Target, ribonuclease VapC from Sphingomonadales: MLIDTNVWSELTRKRPDAAVDAWMIRNFDRCMLSTIVLGEIRYGIALAQGARQRDLQAFHDDVLVRLGSRIVDFDDSAAASWGQLRARLRRAGQLFGERDMLIAAHAMSLGVPLVTRNVAEMSQSGADIINPWQP

Starting binder, a nanobody (VHH): QVQLVETGGGLVQPGGSLKLSCAASGSVSLGFTMGWYRQAPGKQRELVATMTVAGTIDSEDSVKGRFTISRDNAKNTVYLQMNSLKPEDTAVYYCNARRIFNRDDQYWGQGTQVTVSS

Predicted structure:
């Protein structure tokens, strides 16, 4: 399952949503991280300062160690899926955020569900959507 | 909920060695730092060493070079190898797991007694 940035961000809150936390604990061995999402996490670390930055860095490092080969590149197949998705949505008048379409296309290229809070827009992609806030 | 179980405490002569073990059960998975604290009679609990999943260590200066923390992530277990033990190391040693983003969200084991005496 490909995990969207908003799920990872939830786990960095002082009091994360209990359903999300439990879902991630139960399902972690099947979680995958897109290099696009990894870039967003690293951007958040670069913007942070002080104790917050150190905590985000520690979490990031722990996640990378645990994921290992489940960190997945946005490769040629993902790019092809994105181009096809974007053209289809444009013809239907259903384009949504460019970043969101990249992640949806990545999940589709891998043949896996997308785990995200953003059900409404992501559902237009045709990707299978899991919302851990409302399982 | 998280349960932490310490083992490996005991009585040892000065200069001796002990290895403590802490196995975690339950939901300790992401975003926790694990490690060891100790509390001597009549004193406040103090940090000994902590270690993240990625291997980042924070330890008290007085134990550096004598104590080595390690972890087996597959077993969800942290270890404390204690060498060159001194009488001042006598304490109850507690395992701790603490959420990185919320220092108040933490769990303690019941503790294991380490006694260093001739």
């Amino acid at each position: 399952m490909l995990i969207d940035t908003n799920v990872w961000s939830e786990l960095t809150r002082k009091r994360p949503d209990a359903a999300v936390d439990a879902w991630m604990i139960r399902n972690f061995d099947r979680c995958m991280l897109s290099t696009i999402v990894l870039g967003e996490i690293r951007y958040g670390i670069a913007l942070a300062q002080g104790a917050r930055q150190r905590d985000l860095q520690a979490f990031h490092d722990d996640v990378l160690v645990r994921l290992g080969s489940r960190i997945v590149d946005f490769d040629d197949s993902a790019a092809a899926s994105w181009g096809q998705l974007r053209a289809r949505l444009r013809r239907a008048g259903q384009l949504f955020g460019e970043r969101d379409m990249l992640i949806a296309a990545h999940a589709m290229s891998l043949g896996v569900p997308l785990v995200t809070r953003n059900v409404a827009e992501m559902s237009q992609s045709g990707a299978d959507i899991i919302n851990p806030w409302q399982p | 909920q998280v349960q932490l179980v310490e083992t490996g405490g005991g009585l040892v002569q000065p200069g001796g060695s002990l290895k403590l073990s802490c196995a975690a059960s339950g939901s300790v998975s992401l975003g926790f730092t694990m490690g060891w604290y100790r509390q001597a009679p009549g004193k406040q609990r103090e940090l000994v060493a902590t270690m993240t999943v990625a291997g980042t260590i924070d330890s008290e200066d007085s134990v550096k070079g004598r104590f080595t923390i390690s972890r087996d992530n597959a077993k969800n277990t942290v270890y404390l190898q204690m060498n060159s033990l001194k009488p001042e190391d006598t304490a109850v040693y507690y395992c701790n797991a603490r959420r990185i983003f919320n220092r108040d969200d933490q769990y303690w084991g019941q503790g294991t007694q380490v006694t260093v005496s001739s």

The site is mostly helical. It combines hydrophobic target residues such as Ile25, Phe28 and Phe59 with charged ones, including Asp21, Asp55, Asp62 and Arg66. Numbering runs sequentially along each chain, without an antibody scheme.

All structures and binding effects here are computed, not measured. Each variant adds one substitution to the baseline, the best design so far.

## Variant 1: S27P

Say we engineer S27P into the binder. Gain, loss, or no real change in binding?

Prediction: Gain. In CDR1, Ser27 only grazes the target's Ile25, whereas proline rests against it. The nonpolar ring probably suits that hydrophobic neighbour better. S27P joins the baseline.

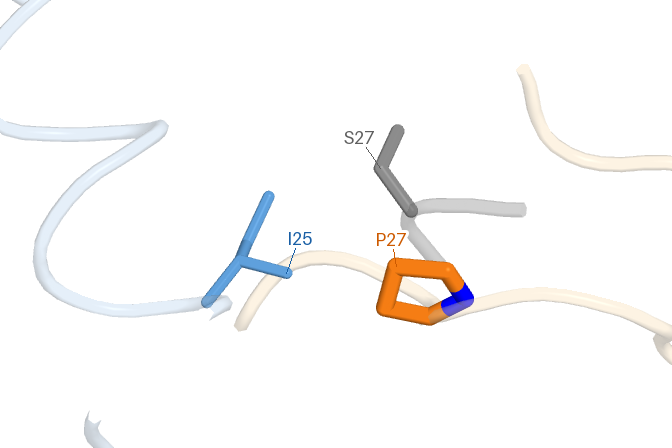
S27P beside target Ile25, with the old side chain gray, the new one orange and target residues blue. Here and below, any dashes link polar atoms that lie close in one sampled model; the text goes by what most predictions agree on, which may be fewer bonds.

## Variant 2: I100V

If the I100V variant is made, does it lose grip on the target?

Prediction: Yes, its grip loosens sharply. Ile100 in CDR3 lies against the target's Asp55 and Ala58. Valine yields no reliable pose, suggesting that even one carbon matters to this fit.

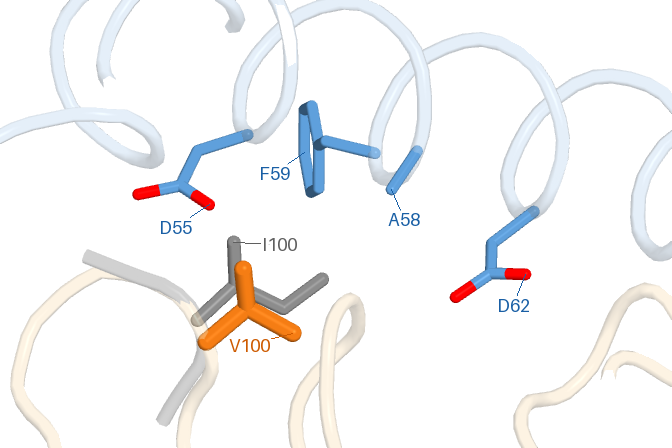
I100V with target Asp55, Ala58, Phe59 and Asp62.

## Variant 3: A54G

True or false: A54G outperforms the baseline in binding the target.

Prediction: False, it underperforms. Ala54 in CDR2 contacts the target's Asp61 and makes a backbone hydrogen bond to Asp62, while glycine only skims the surface. The binder's Val53 also loses its hold on Asp62, and CDR1 trades some contacts for others. Added flexibility may let the binder shift.

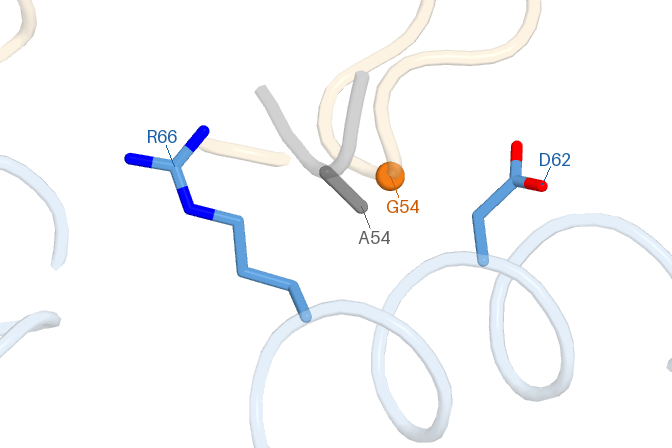
A54G near target Asp62 and Arg66, with the old binder laid onto the new pose.

## Variant 4: L30Y

Suppose we introduce L30Y. Gain, loss, or no real change?

Prediction: Loss. Leu30 in CDR1 sits against the target's Phe28 and Arg66. Tyrosine keeps Phe28 and reaches Leu11, Met24 and Phe59, but gives up Arg66. Elsewhere, binder Asn76 gains a hydrogen bond to that arginine, while binder Phe101 leaves target Arg52. The larger ring may disturb the overall fit.

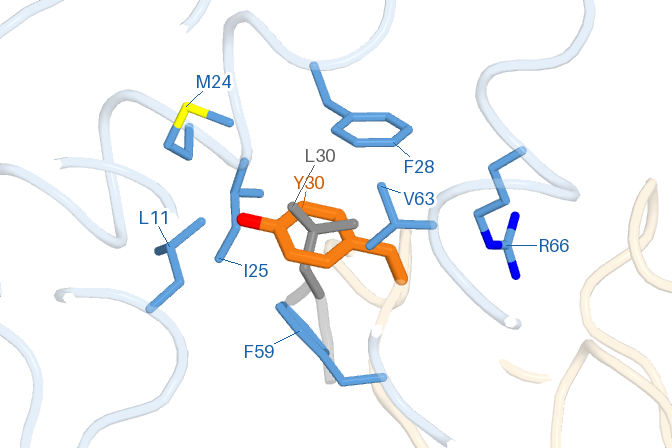
L30Y among target Leu11, Met24, Phe28, Phe59 and Arg66.

## Variant 5: V28T

Does V28T loosen the binder's grip?

Prediction: Yes, it does. Val28 in CDR1 has no lasting contact, and threonine merely brushes the target's Ile25. The contacts do not explain the loss.

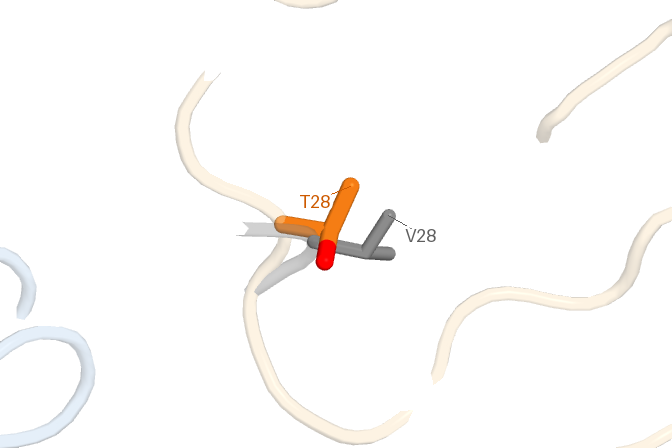
V28T, with no target residue close enough to draw.

## Variant 6: V53P

True or false: V53P binds better than the baseline.

Prediction: False, it falls far behind. Val53 in CDR2 nestles against the target's Asp62, Val65 and Arg66, with a backbone hydrogen bond to Asp62. Proline has no backbone NH to donate, which may be why no convincing pose emerges.

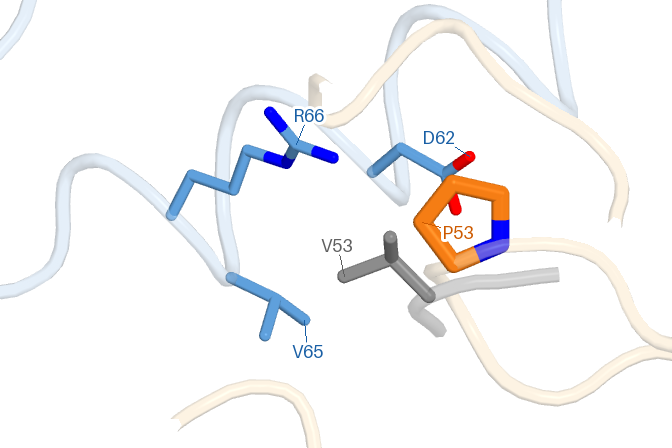
V53P laid onto the earlier pose, with target Asp62, Val65 and Arg66.

## Variant 7: S29G

Say we build in S29G. Gain, loss, or no real change?

Prediction: No real change. In this baseline, Ser29 of CDR1 lightly touches the target's Ile25 and Arg66, and glycine still grazes Ile25. The serine side chain seems to add little. The baseline stays.

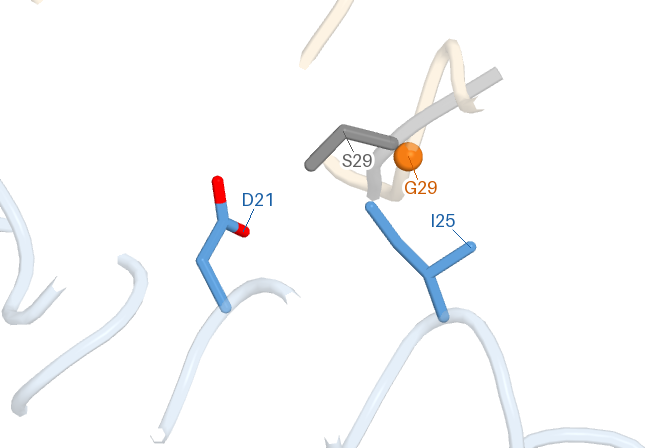
S29G near target Asp21 and Ile25.

## Variant 8: R103N

With R103N, does the binder lose grip?

Prediction: Yes, a great deal. In the baseline, Arg103 of CDR3 forms a salt bridge with the target's Asp55. The variant has no dependable pose, plausibly because asparagine lacks both the charge and the reach.

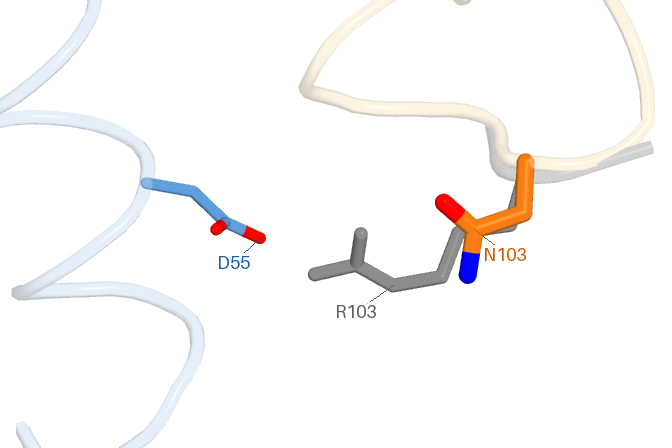
R103N beside target Asp55.

## Variant 9: L30D

True or false: L30D outperforms the baseline.

Prediction: False, it underperforms badly. Leu30's packing against the target's Phe28 and Arg66 gives way to an uncertain pose. Burying a charge in this largely hydrophobic patch probably costs more than Arg66 can repay.

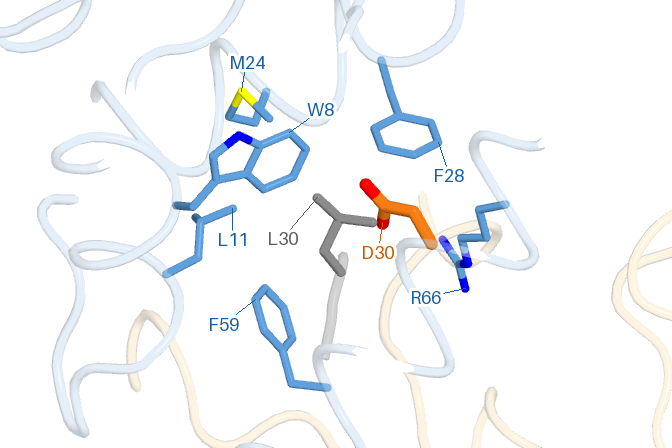
L30D laid onto the earlier pose, with target Met24, Phe28, Phe59 and Arg66.

## Variant 10: R103G

Say we engineer R103G. Gain, loss, or no real change?

Prediction: A large loss. Glycine cannot form the salt bridge to the target's Asp55, and again no clear pose results. Two different replacements now point to the value of arginine here.

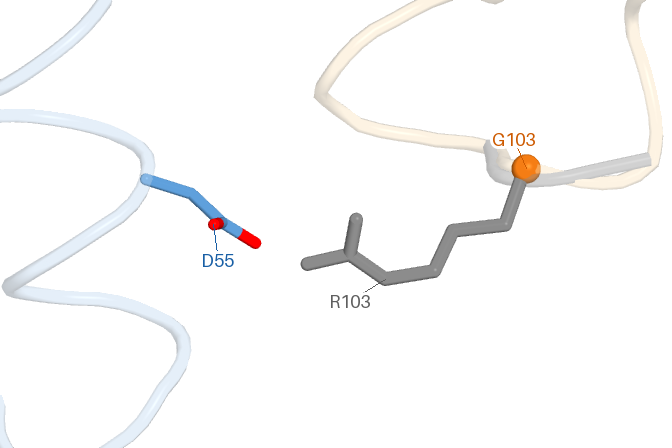
R103G beside target Asp55.

## Variant 11: T52K

If we make T52K, does the grip loosen?

Prediction: Yes, it loosens. Thr52 in CDR2 scarcely meets the target's Asp62, while lysine lies along Ala58 and Asp62. No salt bridge appears, so the new charge may be partly buried without compensation.

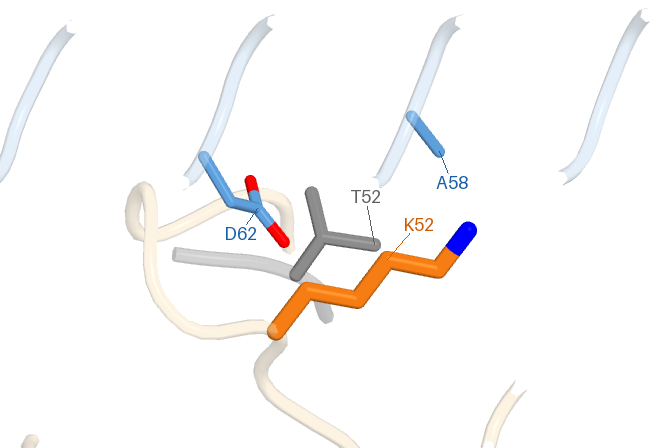
T52K with target Ala58 and Asp62.

## Variant 12: S29Q

True or false: S29Q beats the baseline at binding.

Prediction: True, it does. Ser29's faint contacts with the target's Ile25 and Arg66 give way to a backbone hydrogen bond to Arg66, which the starting design also has. Since the bond uses the backbone, glutamine may help by positioning the loop. S29Q joins S27P in the baseline.

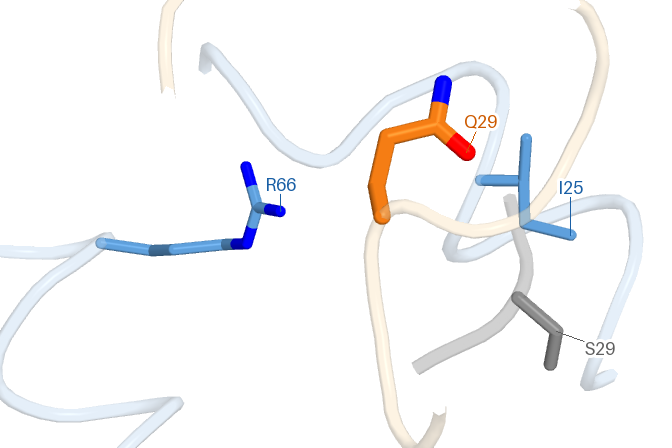
S29Q near target Ile25 and Arg66, with the old binder laid onto the new pose.

## Variant 13: A54E

Suppose we introduce A54E. Gain, loss, or no real change?

Prediction: A large loss. Ala54 sits against the target's Asp61 and Asp62, and with glutamate the binder cannot be placed reliably. Charge repulsion and crowding are both likely causes.

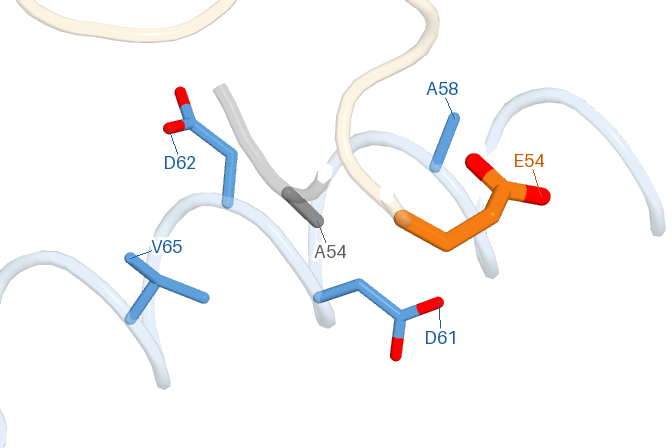
A54E with target Ala58, Asp61, Asp62 and Val65.

## Variant 14: V53L

Does the V53L variant lose grip on the target?

Prediction: No, its grip stays about the same. Leucine preserves valine's backbone hydrogen bond and its packing with the target's Asp62, Val65 and Arg66. Binder Leu30 picks up target Phe59 and Val63, without evident benefit. The baseline keeps valine.

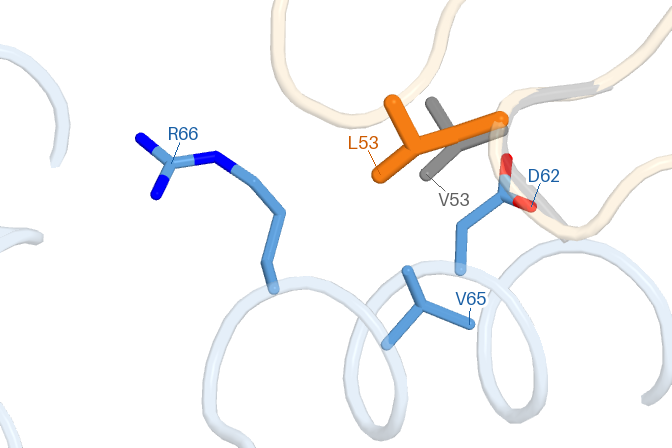
V53L with target Asp62, Val65 and Arg66.

## Variant 15: F101N

True or false: F101N outperforms the baseline.

Prediction: False, it does far worse. Phe101 in CDR3 spans the target's Thr12, Arg52, Asp55, Leu56 and Phe59. Small, polar asparagine presumably cannot fill that space, and no trustworthy pose remains.

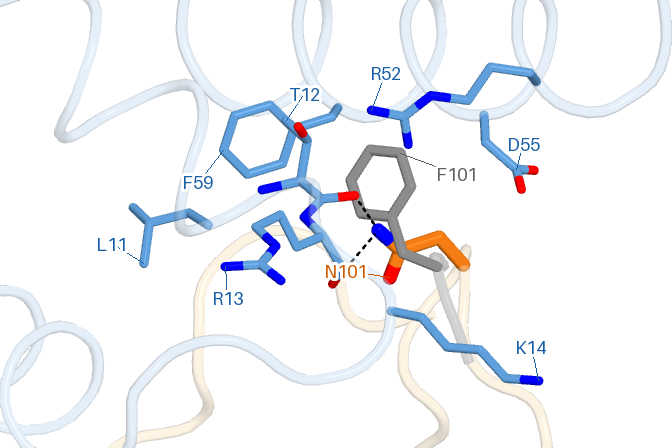
F101N among target Thr12, Arg52, Asp55 and Phe59.

## Variant 16: R99N

Say we build in R99N. Gain, loss, or no real change?

Prediction: A large loss. Arg99 in CDR3 makes a salt bridge with the target's Asp21. Neutral asparagine leaves the pose unresolved, suggesting that this charge pair helps anchor the loop.

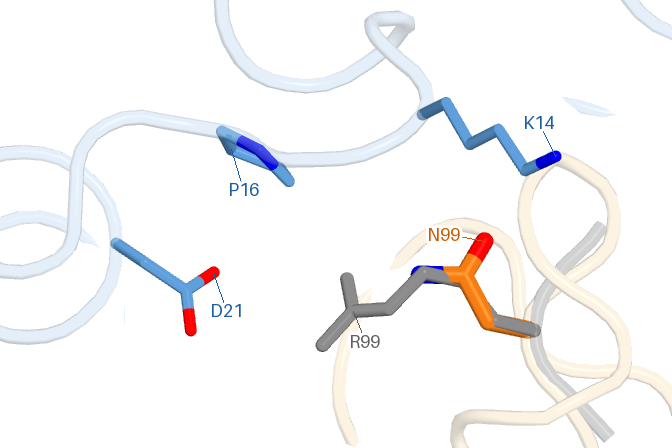
R99N near target Lys14, Pro16 and Asp21.

## Variant 17: D58N

If the D58N variant is made, does it lose grip?

Prediction: No, its grip tightens. Neither residue at this CDR2 position holds a steady contact, so contacts do not explain the gain. Removing a negative charge might ease the approach to the target's acidic residues. D58N joins the baseline.

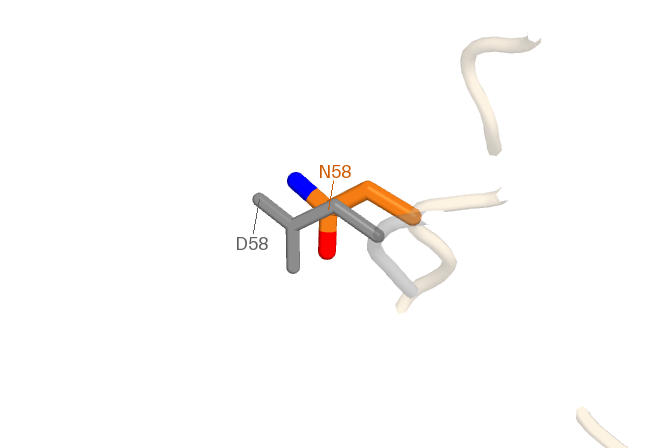
D58N, with no target residue close enough to draw.

## What this target wants

The best design carries S27P, S29Q and D58N. It is predicted to bind far better than the start, with moderate confidence in the modelled interface.

Final sequence: QVQLVETGGGLVQPGGSLKLSCAASGPVQLGFTMGWYRQAPGKQRELVATMTVAGTINSEDSVKGRFTISRDNAKNTVYLQMNSLKPEDTAVYYCNARRIFNRDDQYWGQGTQVTVSS

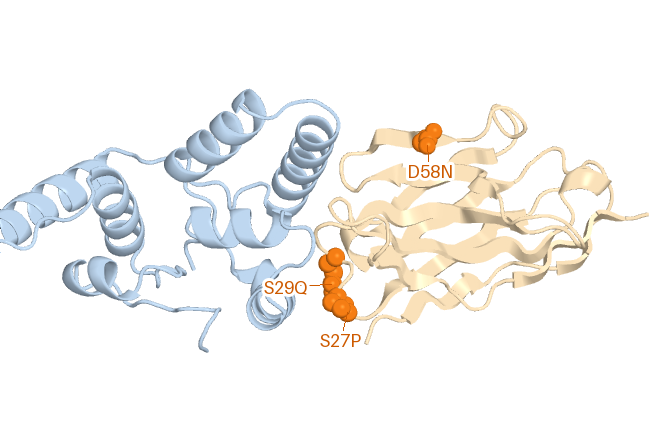
The final complex, with the target pale blue, the binder pale orange and the substituted side chains as orange spheres.

In CDR3, the predictions favor hydrophobic Ile100 and Phe101 against the target surface around Phe59, flanked by arginines. Arg99 pairs with target Asp21. Arg103 also appears worth keeping, although its bridge to target Asp55 is not seen in the final model.

In CDR2, they favor valine or leucine at 53 and alanine at 54, each with a backbone hydrogen bond to target Asp62, and asparagine over aspartate at 58. In CDR1, they favor Pro27 against target Ile25, valine at 28, Gln29 with its backbone bond to target Arg66, and Leu30 against target Phe28.

The predictions argue against shrinking the hydrophobic CDR3 residues, removing the flanking arginines, or placing acids at 30 or 54. They also disfavor proline at 53 and glycine at 54, where the backbone makes the hydrogen bonds. Extra contact alone is a poor guide: Tyr30 and Lys52 each touch more of the target, yet both are predicted to weaken binding.